User: Which surface does this minibinder cover on its target, the effector binding domain of a Corynebacterium durum transcriptional regulator?

Target: MPSYTIVDVPERWVVGTRDVIPADSMVTFFDRVYNDTADRITDVGGSVLGPAVAYYFTPVVDTVDMLGGFPVVADVAAKTSGAVQFSAVKAAKWVHRGSYDTLAKAWKYFVEDLVKDGYSIPTQPCWEEYIVEPGPETPSEDVITELYCPVKEMR

Starting binder: VTVEEFMEELGSSGLNPTLYAHLLKMYLQVLSYDFSEEEVEEFMEEFLEVFREAKRRGKSESEIYEIPLEFKEEFIRRVLERNQ

Expert: Mainly through its second helix, it covers the target helix spanning A104 to K116 and the loops around P59, I121 and R155. All structures and binding effects here are computed, not measured.

User: Would H to W at position 22 be a step backward?

Expert: No, a predicted step forward, and it carries over. Histidine touches only target P59, while tryptophan also reaches F57 and T58, so its broader ring probably covers that loop better.

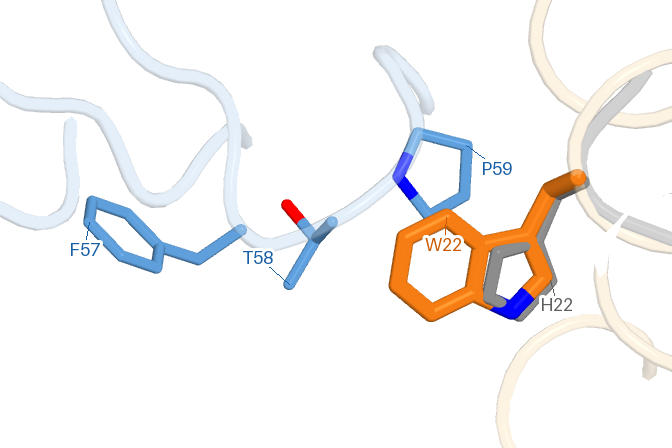
H to W at position 22 near target F57, T58 and P59, with the old side chain gray, the new orange and target residues blue. In every panel, a dashed line is a polar contact in that particular model; the text counts only contacts that most of the models share.

User: Give me a call on F to W at position 35: keep, cut or indifferent?

Expert: Cut; predicted binding worsens sharply. This loop position loses its backbone hydrogen bond to target R155, and binder S32 leaves target K152. The larger ring may displace the loop.

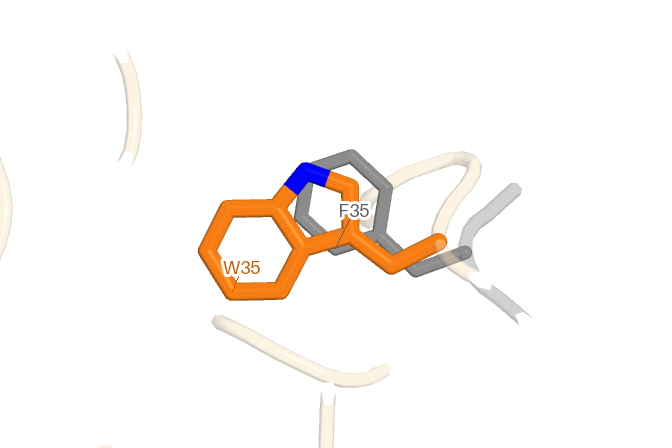
F to W at position 35.

User: Does Y to R at position 33 outperform the best design so far?

Expert: No, it is predicted to underperform badly. The loop's backbone bond from this position to target R155 gives way to a faint touch, perhaps because two arginines repel.

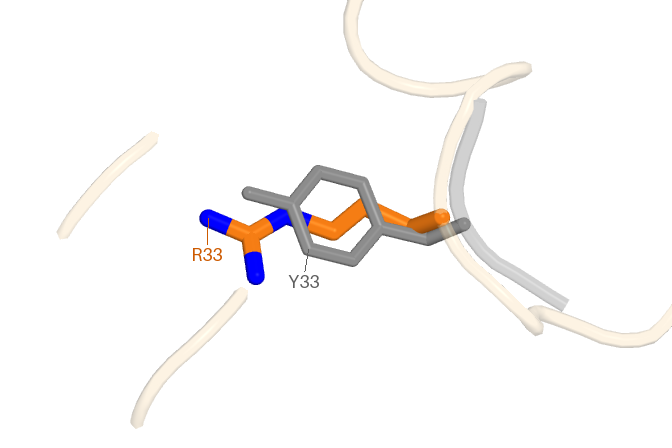
Y to R at position 33.

User: Would Q to M at position 29 with F to Q at 35 set us back?

Expert: Yes, modelled binding falls steeply. Binder Q29 rests against target I121 and T123, whereas methionine only grazes I121. Position 35 loses its bond to target R155, so either change could be responsible.

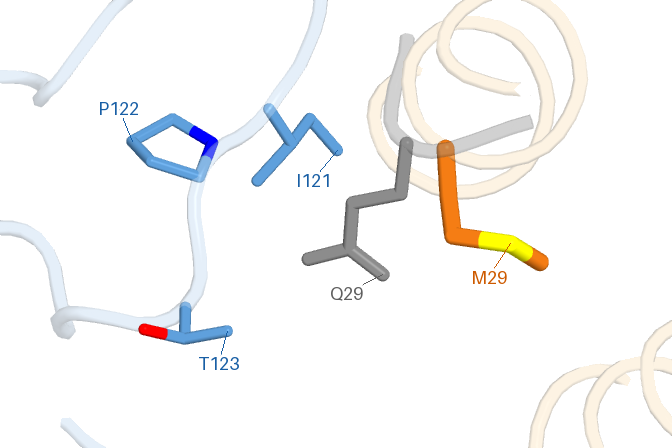
Q to M at position 29, near target I121, P122 and T123.

User: Keep or cut L to F at position 28?

Expert: Cut; predicted binding is much weaker. Leucine nestles against target L114, V115 and I121, with a backbone hydrogen bond to I121. Phenylalanine retains only V115, suggesting the ring fits poorly.

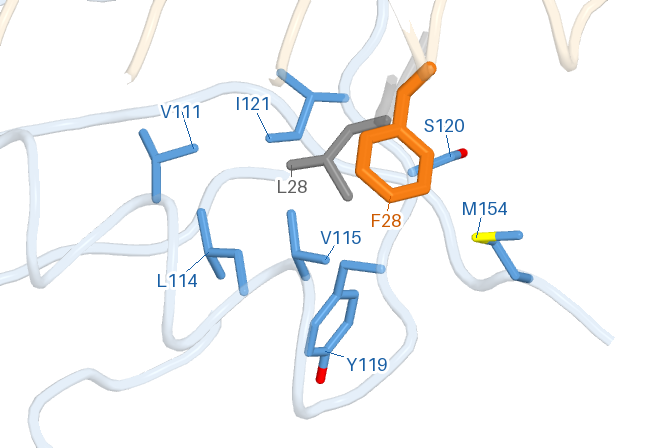
L to F at position 28, near target L114, V115 and I121.

User: Does L to Y at position 28 beat the best design so far?

Expert: No, it trails far behind in the predictions. Tyrosine keeps leucine's neighbors and bonds to the target's V115 backbone, but the backbone bond with I121 disappears, as does binder L31's with target R155.

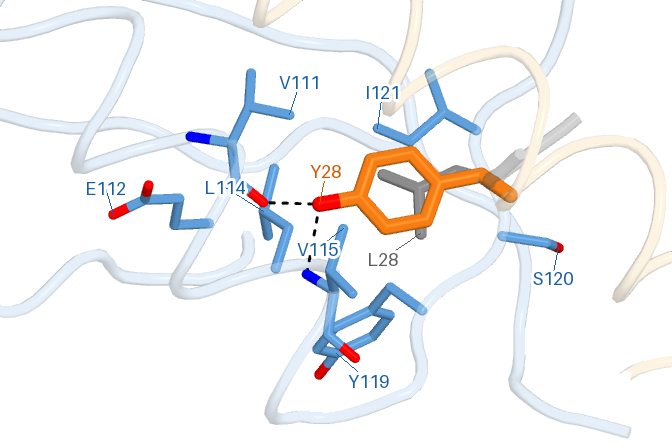
L to Y at position 28, near target L114, V115, S120 and I121.

User: Is L to T at position 31 with Y to L at 65 a step backward?

Expert: Yes, predicted binding worsens. Position 31 trades contact with target R155 for hydrogen bonds to S120, while position 65, in the fourth helix, keeps target P59 but loses T58. Either smaller side chain may leave too much uncovered.

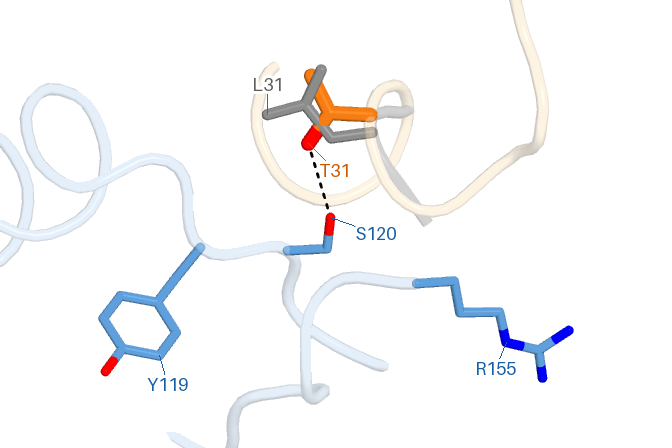
L to T at position 31, near target Y119, S120 and R155.

User: What's your call on P to D at position 17 with S to A at 62?

Expert: Keep both; predicted binding improves. Proline, early in the second helix, touches only target A104; aspartate adds K108 and a salt bridge to K105. Alanine gives up serine's hydrogen bond to target D62 and just brushes V61. The charge pairing is a plausible cause, though this mutant cannot separate the changes.

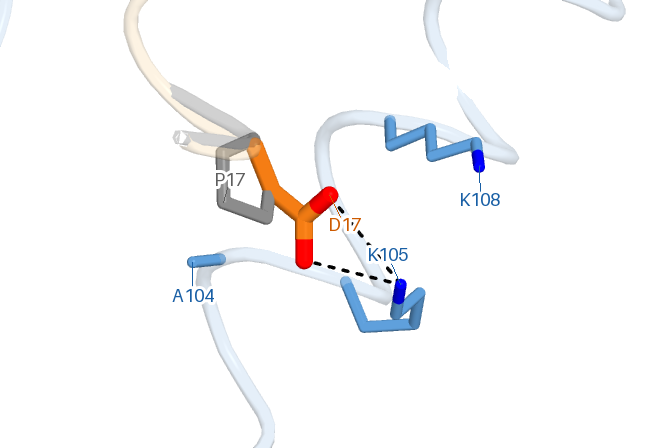
P to D at position 17, near target A104, K105 and K108.

User: Does L to A at position 31 with F to Y at 35 outperform that design?

Expert: No, it is expected to bind far less well. Leucine meets target S120 and R155, but alanine hardly reaches S120. Tyrosine, like the other replacements at 35, loses the backbone bond to R155.

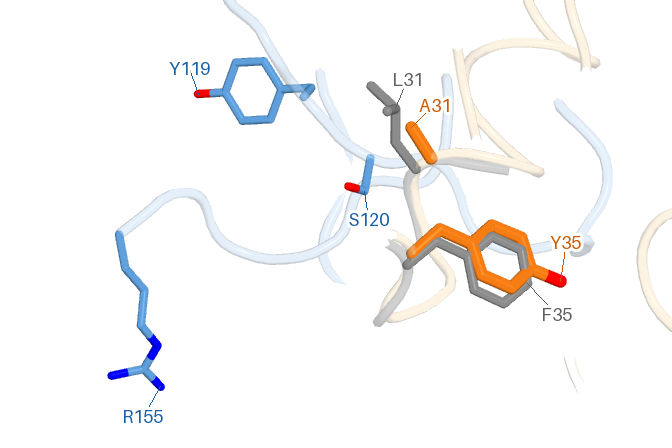
L to A at position 31 and F to Y at 35, near target Y119, S120 and R155.

User: Would L to N at position 28 lose ground?

Expert: Yes, a great deal in the predictions. Asparagine bonds to the target's Y119 backbone but loses L114 and the backbone bond with I121. Every replacement here breaks that bond, suggesting leucine's shape and greasiness together seat the helix.

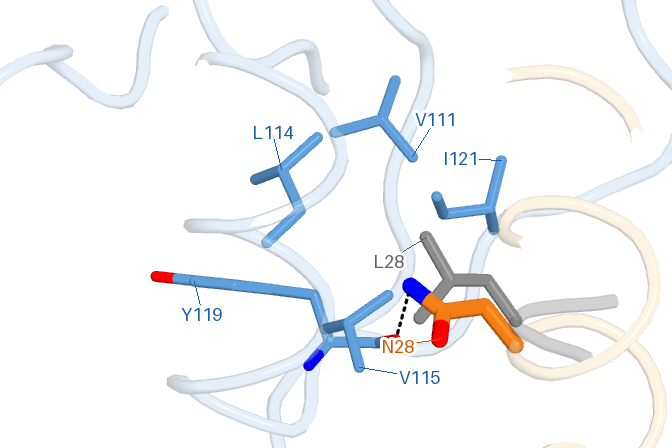
L to N at position 28, near target L114, V115, Y119 and I121.

User: Keep or cut K to Y at position 25?

Expert: Cut; computed binding drops sharply. Lysine lies against target V111 and I121. Tyrosine leaves V111 for C126 and the Q124 backbone, while binder T18 loses its bond to target V60, hinting that the helix shifts.

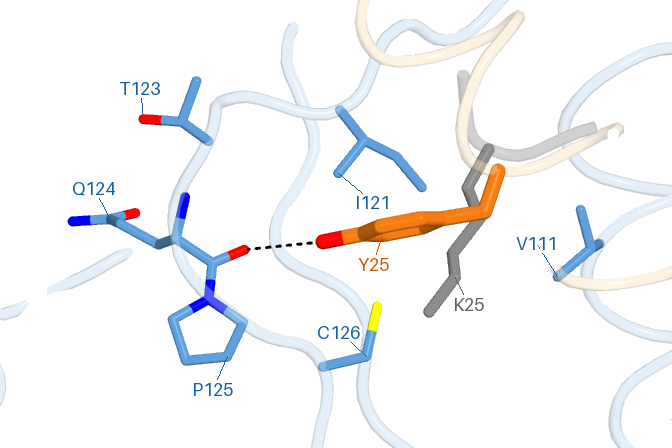
K to Y at position 25, near target V111, I121, Q124 and C126.

User: Does A to L at position 62 outperform the best design so far?

Expert: No, they are predicted to perform alike, so alanine stays. Leucine contacts target V61 more fully, but binder M7 loses target K116 and binder L31 loses target R155, possibly cancelling the gain.

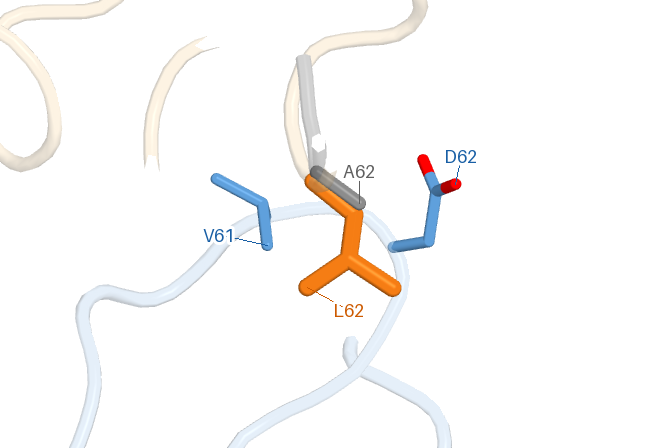
A to L at position 62, near target V61 and D62.

User: Would M to Y at position 7 with D to V at 17 be a setback?

Expert: Yes, a large predicted one. Tyrosine, in the first helix, keeps target V115 and K116 but loses E112. Uncharged valine cannot form the salt bridge to target K105. Either loss could matter.

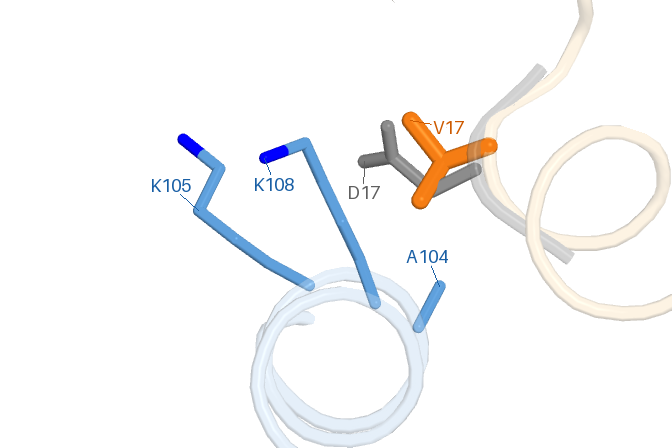
D to V at position 17, near target A104, K105 and K108.

User: Your call on Q to I at position 29?

Expert: Cut; predicted binding is far weaker. Isoleucine adds target T123 to glutamine's contact with I121, which doesn't explain the drop. Farther away, binder W22 loses target Y56 and F57, so the helix may sit differently.

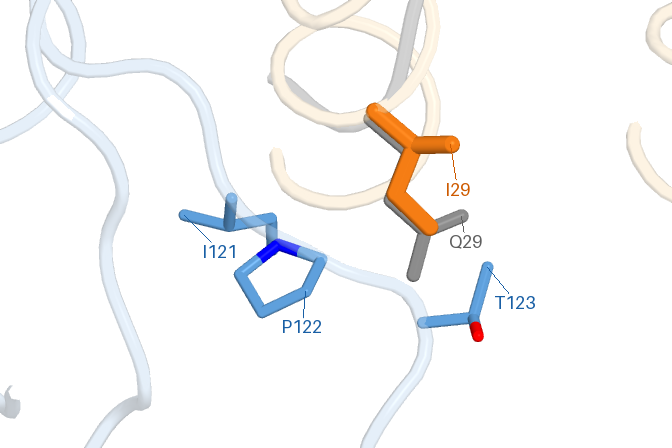
Q to I at position 29, near target I121, P122 and T123.

User: Does Y to N at position 20 with W to Q at 22 come out ahead?

Expert: No, far behind in modelled binding. Position 20 keeps target K108 but loses its hydrogen bond to E112. Position 22, which spanned target Y56 through P59, retains only P59. Both rings go together, so their contributions remain entangled.

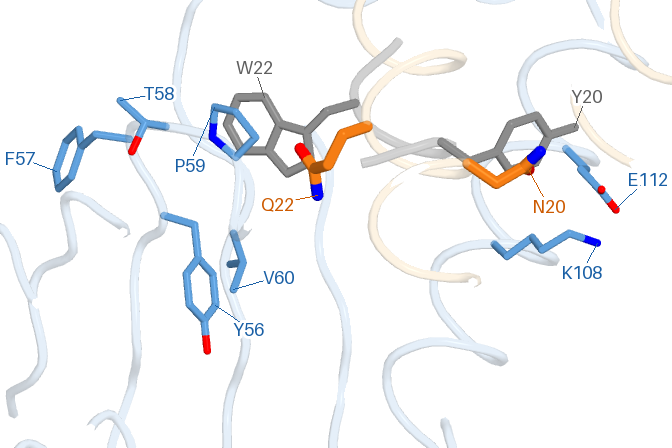
Y to N at position 20 and W to Q at 22, near target Y56 through V60, K108 and E112.

User: Is M to W at position 7 with E to N at 61 a step backward?

Expert: Yes, predicted binding worsens. Tryptophan keeps methionine's partners, target E112, V115 and K116. Asparagine still touches target V61 and removes a like charge near D62. Neither explains the decline, though binder T18 loses its bond to target V60.

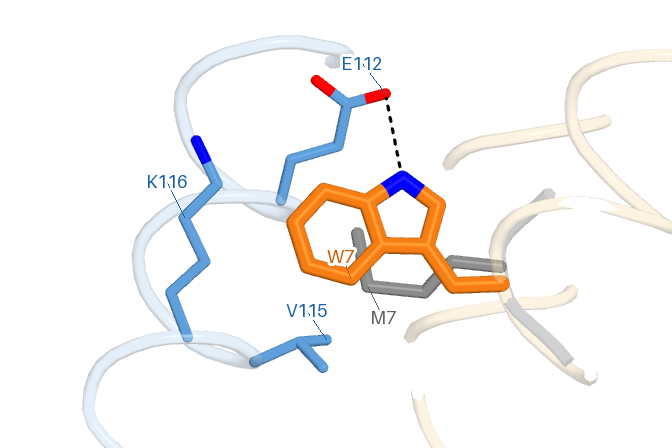
M to W at position 7, near target E112, V115 and K116.

User: Keep or cut V to Y at position 40?

Expert: Cut; expected binding weakens. This third-helix valine only skims target R155, and tyrosine makes no lasting target contact. Binder L31 and F35 both lose R155, so the added bulk may disturb that corner.

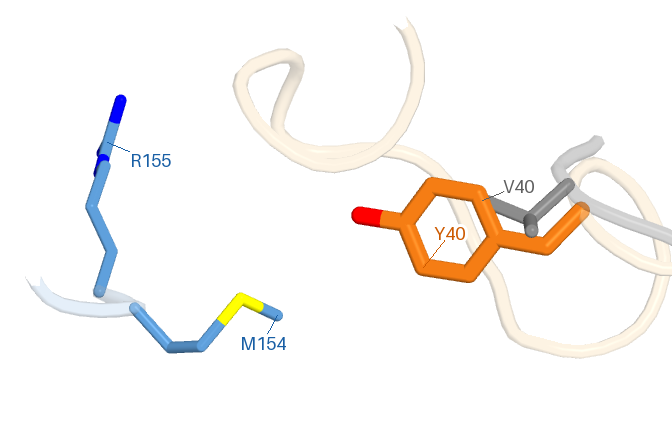
V to Y at position 40, near target M154 and R155.

User: Does D back to P at position 17 outperform the best design so far?

Expert: No, it underperforms by a wide predicted margin. Proline keeps target A104 but loses K108 and the K105 salt bridge. Since binder A62 remains, this mutant isolates aspartate's value.

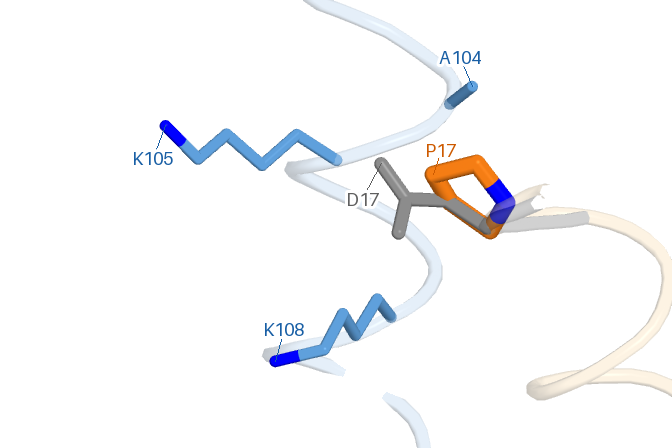
D to P at position 17, near target A104, K105 and K108.

User: Which design is best overall, and what does this target want?

Expert: The one with D17, W22 and A62, predicted to bind far better than the start, with a confidently modelled interface.

Its sequence: VTVEEFMEELGSSGLNDTLYAWLLKMYLQVLSYDFSEEEVEEFMEEFLEVFREAKRRGKSEAEIYEIPLEFKEEFIRRVLERNQ

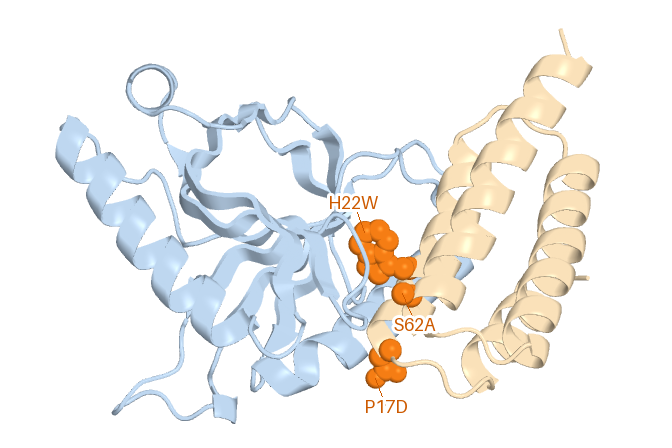
The final complex, target pale blue and binder pale orange, with changed side chains as orange spheres.

The predictions favor aspartate at binder position 17 beside target K105, tryptophan at 22 across target Y56 to P59, and leucine at 28 against target L114, V115 and I121. They also favor retaining binder K25, Q29, Y33 and F35, along with the backbone bonds to target V60, I121 and R155. Binder M7, Y20, L31 and Y65 line the interface too, but change only in pairs, so their individual needs are less certain. Position 62 accepts alanine or leucine.

The predictions disfavor losing the charge at 17, putting aromatic or polar side chains at 28, and adding bulk at 35 or 40. New contacts often fail to compensate when existing backbone hydrogen bonds are lost.